Nanobody designs against a Chloroflexota Rrf2 family regulator

A tyrosine, one helical turn from a glutamate, offers a broad aromatic surface at the edge of a mostly helical site on this target, an Rrf2 family transcriptional regulator from Chloroflexota. The binder is a 120-residue nanobody, numbered sequentially along its chain rather than by an antibody scheme. Every structure here, and every gain, loss or tie, is computed rather than measured.

Target sequence: MHVPIKVDYAVRALVDISMNSPTGGFVRAADTAERTSIPKAYLAQVLHSLRKAGFVTSTRGPNGGHALALEASSIKLSQIMALLDTSDSLVQCLGDSQSCCQLPSCAQRYVWQNVEQAVYGVLDAVSIADLSRQTLSIRPDAAATYSARKVATG

Starting nanobody: QVQLQESGGGLVQAGGSLRLSCAASGSSIKDQPMGWYRQAPGKQRELLASILARDILVYADSVKDRFTISRDNAKNTVYLQINSLKPEDTAVYYCNSLYSDDGDETIDYWGQGTQVTVSS

In silico complex, binder last:
Amino acid sequence: MHVPIKVDYAVRALVDISMNSPTGGFVRAADTAERTSIPKAYLAQVLHSLRKAGFVTSTRGPNGGHALALEASSIKLSQIMALLDTSDSLVQCLGDSQSCCQLPSCAQRYVWQNVEQAVYGVLDAVSIADLSRQTLSIRPDAAATYSARKVATG
Amino acid sequence: QVQLQESGGGLVQAGGSLRLSCAASGSSIKDQPMGWYRQAPGKQRELLASILARDILVYADSVKDRFTISRDNAKNTVYLQINSLKPEDTAVYYCNSLYSDDGDETIDYWGQGTQVTVSS
């Protein structure tokens, strides 16, 4: 099993926007790129795909940027995978019923179907909101902690 | 090139229902991310519902309890069932692909769409 890099980057971007959007505000792509270590040009491609699919809204101008177009709790990892990883099945037979499968190949096809369903079941249970909360739990040093430290030393 | 033809619109009373169809030709829409949009006069086109690979569905909050997207691969057609219609649902409805290449390809062409008019 391999998570495509575009899916990884899309999830990073969505979590970053979720965590760093002020109330109703926009997050600049350059700030997201810096925080997530996604190359700027590739992040632009990712954000374009997410905007076209209705996960992100965008505004141009000096106060522009990106925001989630849906509630973070409504955006599931399964949706991001299904959008950005459109053609890959674990085995070719799962993607094309015309593929000639010998009896052993046909029997193993059910196993790989079950594996794919299990993977998507796990991904469907996890939202961008869940990942945002888990990130803060792992790193309670969020921007608020960092900002308080800067104020104390300044 | 994929050709998309919307149909099924019309005049309906508030509370009524319609089933919109998006017939594709030229290539298969199986496992392709597809979406239904609408555009009311003077408003921006908005995405209402998406059907992604493995028939994973995404709905805009404004419609998720009333609209249902589905796909029939044998007919190469995407459907939008629109129920409990309100006058504010009056718009031209469009289908299109959500999949795009890099920044060089966008959704450049919109069909004529299908008009839905909801009388109060």

At the start, the binder's CDR2 makes most of the contacts, covering the target's Ser78, Gln79, Ala82 and Leu83 and reaching that glutamate and tyrosine, Glu116 and Tyr120. Each design is compared with the parent sequence, the best one so far.

The first design is P33R+I107P. The binder's Pro33, in CDR1, rests on the target's Leu83 and Thr86, and Ile107, in CDR3, lies against the target's Lys52. The modelled interface improves, and both changes enter the parent sequence. Arg33 keeps the Leu83 contact and hydrogen-bonds to the backbone of Ala82, Leu83 and Asp85, while Pro107 has no lasting contact. The binder's Leu57 gains a backbone hydrogen bond to Gln79, though its Asp61 comes near the like-charged Glu71. Arginine plausibly suits the free carbonyls at a helix end, but its share of the gain is not isolated.

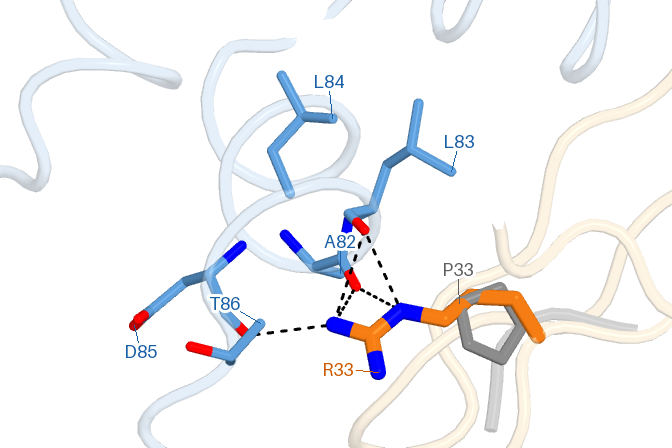
P33R beside target Ala82, Leu83 and Asp85, with the old side chain gray, the new one orange and target residues blue. These views use one predicted model apiece and draw its polar contacts as dashes; the text goes by what most predictions agree on, which may be fewer bonds.

R33M+I56Q replaces that arginine along with CDR2's Ile56, which touches the target's Gln79, Ala82 and Tyr120. The design ranks about level, so the parent stays. Met33 retains only the Leu83 contact. Gln56 hydrogen-bonds to Ser78 while lying against Ala82 and Tyr120, and the binder's Tyr99 settles against Lys52. These gains may offset the lost arginine bonds.

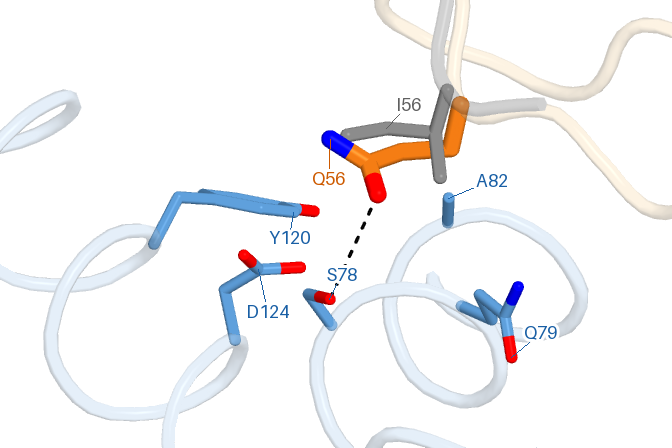
I56Q among target Ser78, Gln79, Ala82 and Tyr120.

In R54I+I56T, both changes fall in CDR2. Arg54 forms a salt bridge with the target's Glu116 and leans on Tyr120, which Ile56 also touches. The variant is predicted to bind far worse and is dropped. No reliable placement emerges for it. Isoleucine cannot pair with a carboxylate, and threonine covers less surface than Ile56, so either could be responsible.

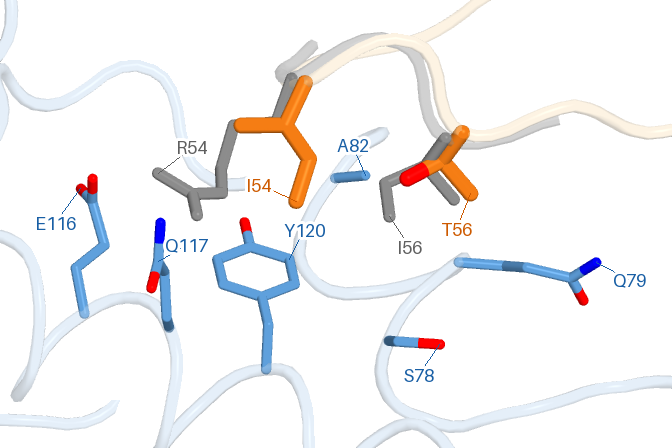
R54I and I56T with target Gln79, Ala82, Glu116 and Tyr120.

R54L+Y59K exchanges the same salt-bridging arginine and CDR2's Tyr59, which grazes the target's Leu70. The modelled interaction gets much weaker. The binder shifts, with Leu54 still against Tyr120 and Lys59 only brushing Leu70. The salt bridge is gone, and moving Asp61 away from Glu71 does not make up the difference. Nonpolar contact alone seems insufficient at position 54, although Lys59 may contribute.

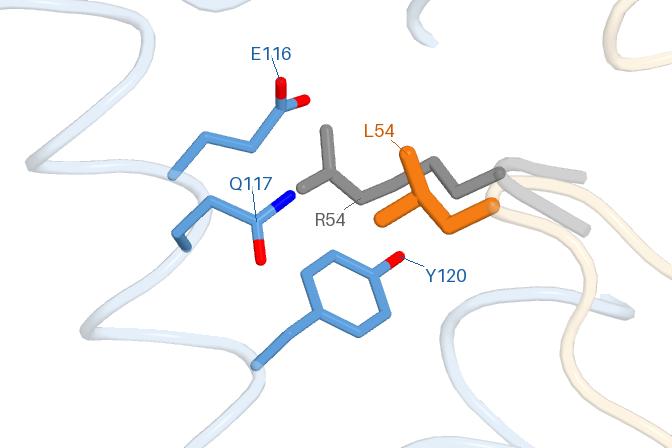
R54L near target Glu116, Gln117 and Tyr120.

L98M+D108L alters CDR3, where Leu98 sits against the target's Ala53 and Asp108 makes no persistent contact. This design ranks far lower, and its position on the target is uncertain. Flexible methionine may fit less well than leucine, or losing the aspartate may disturb the loop. The contacts cannot decide between these.

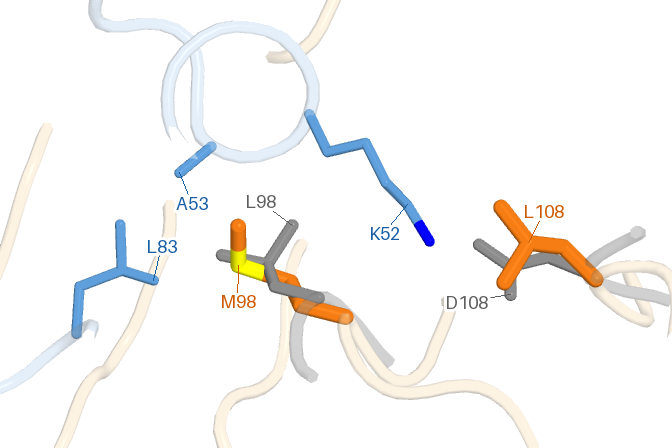
L98M and D108L laid onto the parent's pose, near target Lys52, Ala53 and Leu83.

R54E+Y99F reverses the charge facing the target's Glu116 and removes the hydroxyl from CDR3's Tyr99, which lightly touches Lys52 and Thr86. The modelled interface deteriorates sharply. The binder adopts a different pose, in which Glu54 just grazes Leu83 and Phe99 holds no stable contact. Repulsion from Glu116 is a likely contributor.

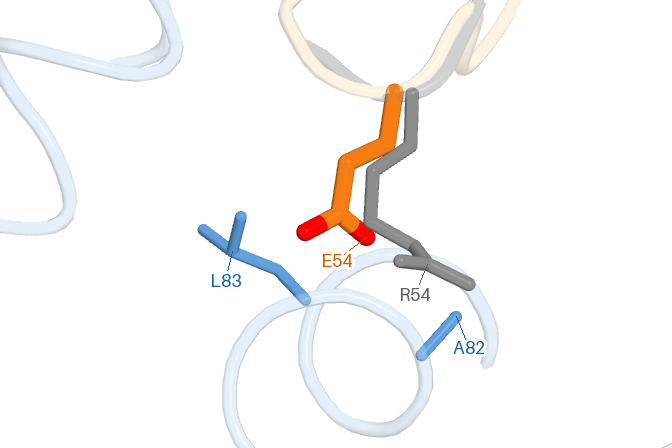
R54E near target Ala82 and Leu83, with the old binder laid onto the new pose.

S50F+L52Y puts aromatic rings into CDR2. Ser50 skims the target's Ala53, and Leu52 nestles among Gln79, Ala82 and Leu83. Predicted binding is much worse, with no dependable pose, and the parent is again kept. One or both rings may be too bulky for this closely fitted patch.

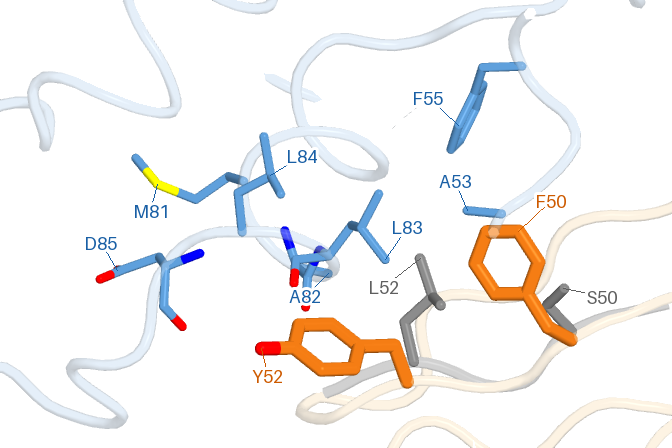
S50F and L52Y laid onto the parent's pose, near target Ala53, Phe55, Ala82 and Leu83.

S50I+A53P changes the same lightly engaged serine and the binder's own Ala53, a CDR2 residue touching the target's Ala82. The modelled interaction gets stronger, and this becomes the parent sequence. In a shifted pose, Ile50 meets the target's Phe55, Pro53 stays on Ala82, and the framework's Leu47 reaches Gly54. Arg33 trades its earlier hydrogen bonds for the backbone of the target's Ala53. Isoleucine probably fills nonpolar space that serine leaves empty, and proline may stiffen the loop, but the effects are not separated.

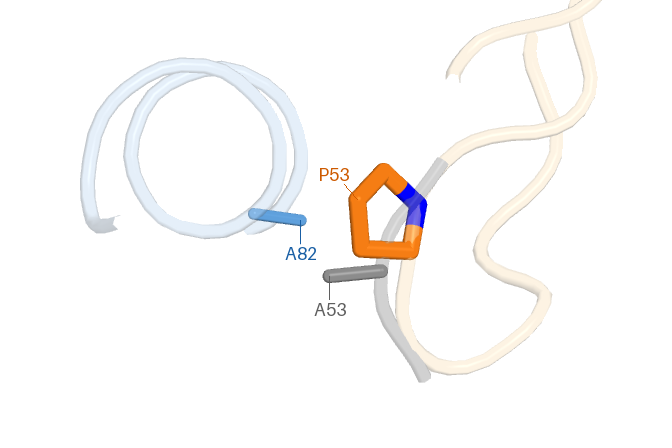
A53P next to target Ala82.

Q32R+G103S involves Gln32 in CDR1 and Gly103 in CDR3, neither in regular contact with the target. The design ranks higher, and both changes are carried forward. The new side chains make no lasting contact either, but the pose moves again. Arg33 returns to the backbone of Ala82, Leu83 and Asp85, and Leu47 leaves Gly54. Direct contacts at the changed positions do not explain the gain, which may come from loop shape.

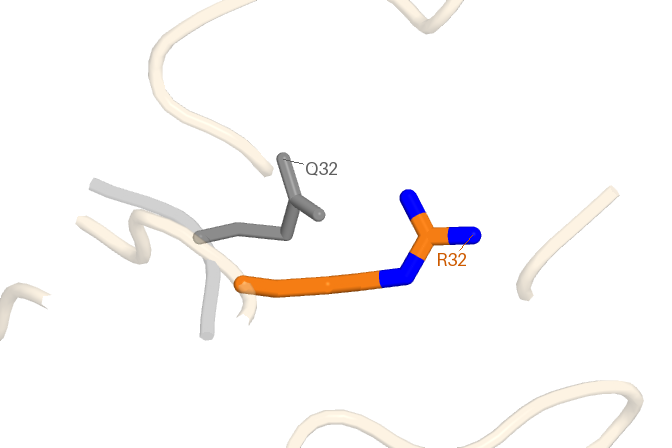
Q32R, with no target residue close enough to be drawn.

I56H+L98E replaces two aliphatic binder residues. Ile56 now spans the target's Ser78, Gln79, Ala82 and Tyr120, and Leu98 still rests on Ala53. The variant is predicted to bind far worse and is set aside. It cannot be placed with confidence. Burying a carboxylate against alanine would be costly, and histidine's rigid ring may fit poorly where flexible glutamine was tolerated.

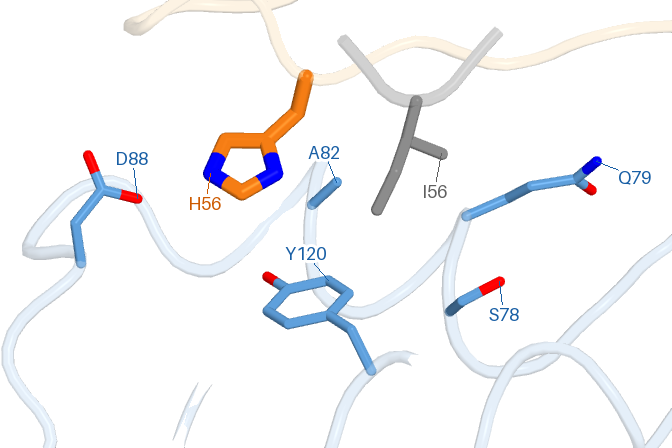
I56H among target Ser78, Gln79, Ala82 and Tyr120.

I50W+R54S enlarges Ile50, currently against the target's Ala53, and shortens Arg54, still engaged with Glu116 and Tyr120. The ranking falls far below the parent's. In a different pose, Trp50 touches Phe55, Gln79, Ala82 and Leu83, and Ser54 hydrogen-bonds to Glu116. The large ring may force the rearrangement, and a neutral hydrogen bond is probably a poor substitute for the salt bridge and the Tyr120 contact.

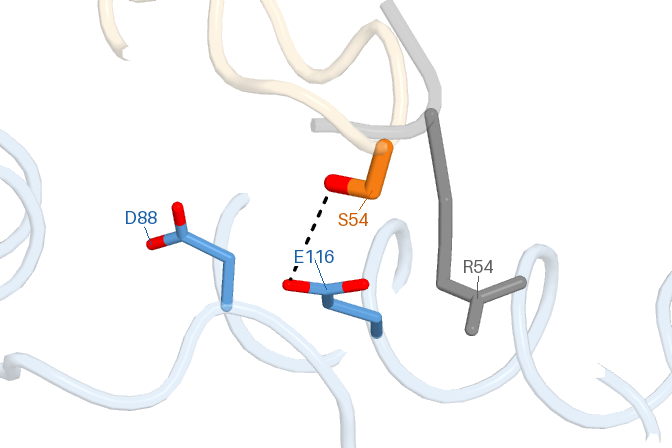
R54S near target Asp88 and Glu116, with the old binder laid onto the new pose.

R33G+R54I removes both the arginine bonded to the target backbone around Leu83 and the one paired with Glu116. The modelled interaction gets far weaker, and no convincing pose is found. Glycine leaves no side chain to cover Leu83, but the recurring losses when Arg54 is replaced suggest that this change could suffice.

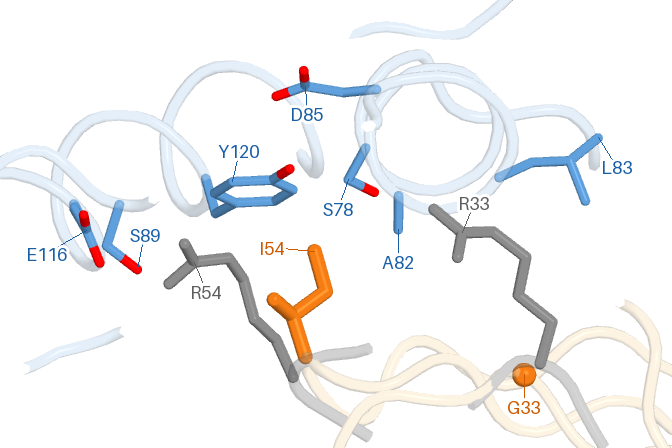
R33G and R54I laid onto the parent's pose, near target Ala82, Leu83, Asp85, Glu116 and Tyr120.

L57H+Y99S changes CDR2's Leu57, with its backbone hydrogen bond to the target's Gln79, and Tyr99, which in this parent lies against Ser49 and Leu83 and bonds to the Ser49 backbone. The design ranks lower and is not kept. His57 preserves the Gln79 bond, while Ser99 merely brushes Lys52. The binder's Asp104 loses its salt bridge to Lys6 and its hold on Ser49, although Asp102 now meets Gln45 and His48, and Asp61 meets Leu70. The tyrosine ring likely helps seat CDR3.

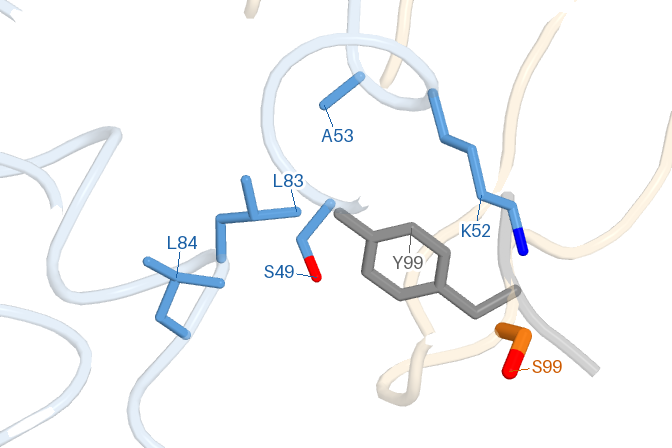
Y99S near target Ser49, Lys52 and Leu83.

I56L+L57V makes conservative swaps at the CDR2 residue spanning Ser78, Gln79, Ala82 and Tyr120 and at its backbone-bonded neighbor. Predicted binding is essentially unchanged, so the parent stands. Leu56 keeps Ser78 and Tyr120, and the binder's Pro53 picks up Ala82. Val57 retains the Gln79 bond, as expected for an interaction made by the main chain.

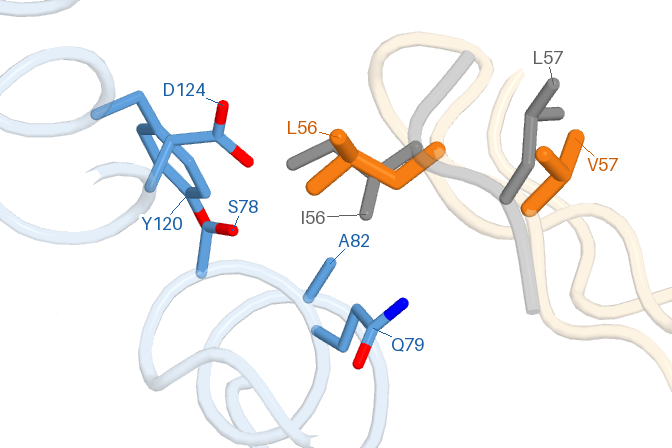
I56L and L57V with target Ser78, Gln79, Ala82 and Tyr120.

R33H+E105S replaces the backbone-binding Arg33 and CDR3's Glu105, which hydrogen-bonds to the target's His48 and forms a salt bridge with Lys52. The modelled interface deteriorates greatly. His33 keeps only the Leu83 contact, and Ser105 disengages. The binder's Leu47 and Leu98 leave the target's Ala53, and Tyr99 loses its Ser49 bond. A new salt bridge from Asp108 to Lys52 and contacts from Asp61 to Leu70 and Glu71 do not compensate. Since the earlier Met33 design gave up the same arginine bonds at no net cost, losing Glu105 may matter considerably, though this is not isolated.

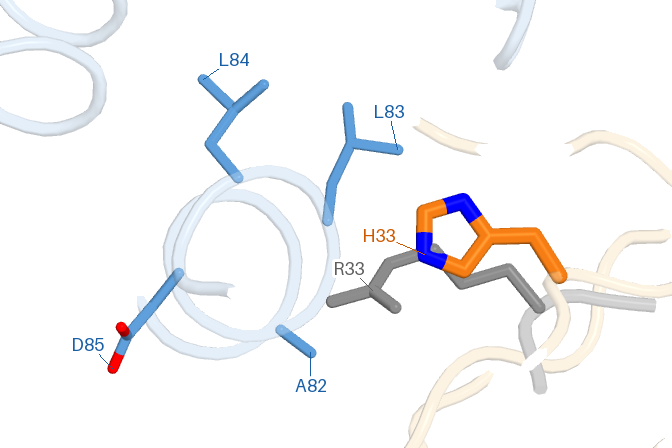
R33H beside target Ala82, Leu83, Leu84 and Asp85.

The best design overall carries Q32R+P33R+S50I+A53P+G103S+I107P. It ranks far higher than the starting nanobody, and its interface is predicted with confidence.

Final nanobody: QVQLQESGGGLVQAGGSLRLSCAASGSSIKDRRMGWYRQAPGKQRELLAIILPRDILVYADSVKDRFTISRDNAKNTVYLQINSLKPEDTAVYYCNSLYSDDSDETPDYWGQGTQVTVSS

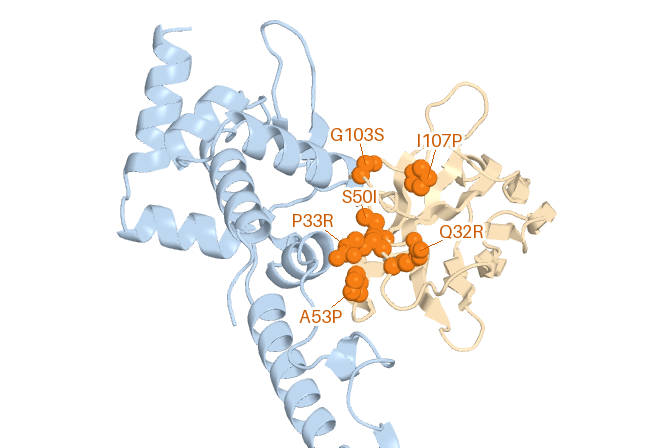
The whole final complex, with the target pale blue, the binder pale orange and side chains that differ from the start as orange spheres.

The predictions favor an aliphatic center with polar anchors around it. The binder's Leu47, Ile50 and Leu98 cover the target's Ala53, while Leu52, Ile56 and Val58 cover the surface formed by Phe55, Ser78, Gln79, Ala82 and Leu83. Position 56 appears to accept leucine or glutamine too, and position 57 bonds to Gln79 through its backbone with each side chain tried.

Among the anchors, the most consistent preference is for arginine at binder position 54, long enough to lie on Tyr120 and charged to pair with Glu116. Arginine at 33 suits the target backbone at Ala82, Leu83 and Asp85, though it seems more replaceable. In CDR3, the models favor tyrosine at 99 against Ser49 and Leu83, with acidic residues at 104 and 105 facing Lys6, His48 and Lys52.

They disfavor neutral or acidic residues at 54, aromatic bulk at 50 and 52, replacement of Leu98, and trimming Tyr99 or Glu105 to serine. Because all changes come in pairs, each of these preferences remains an inference.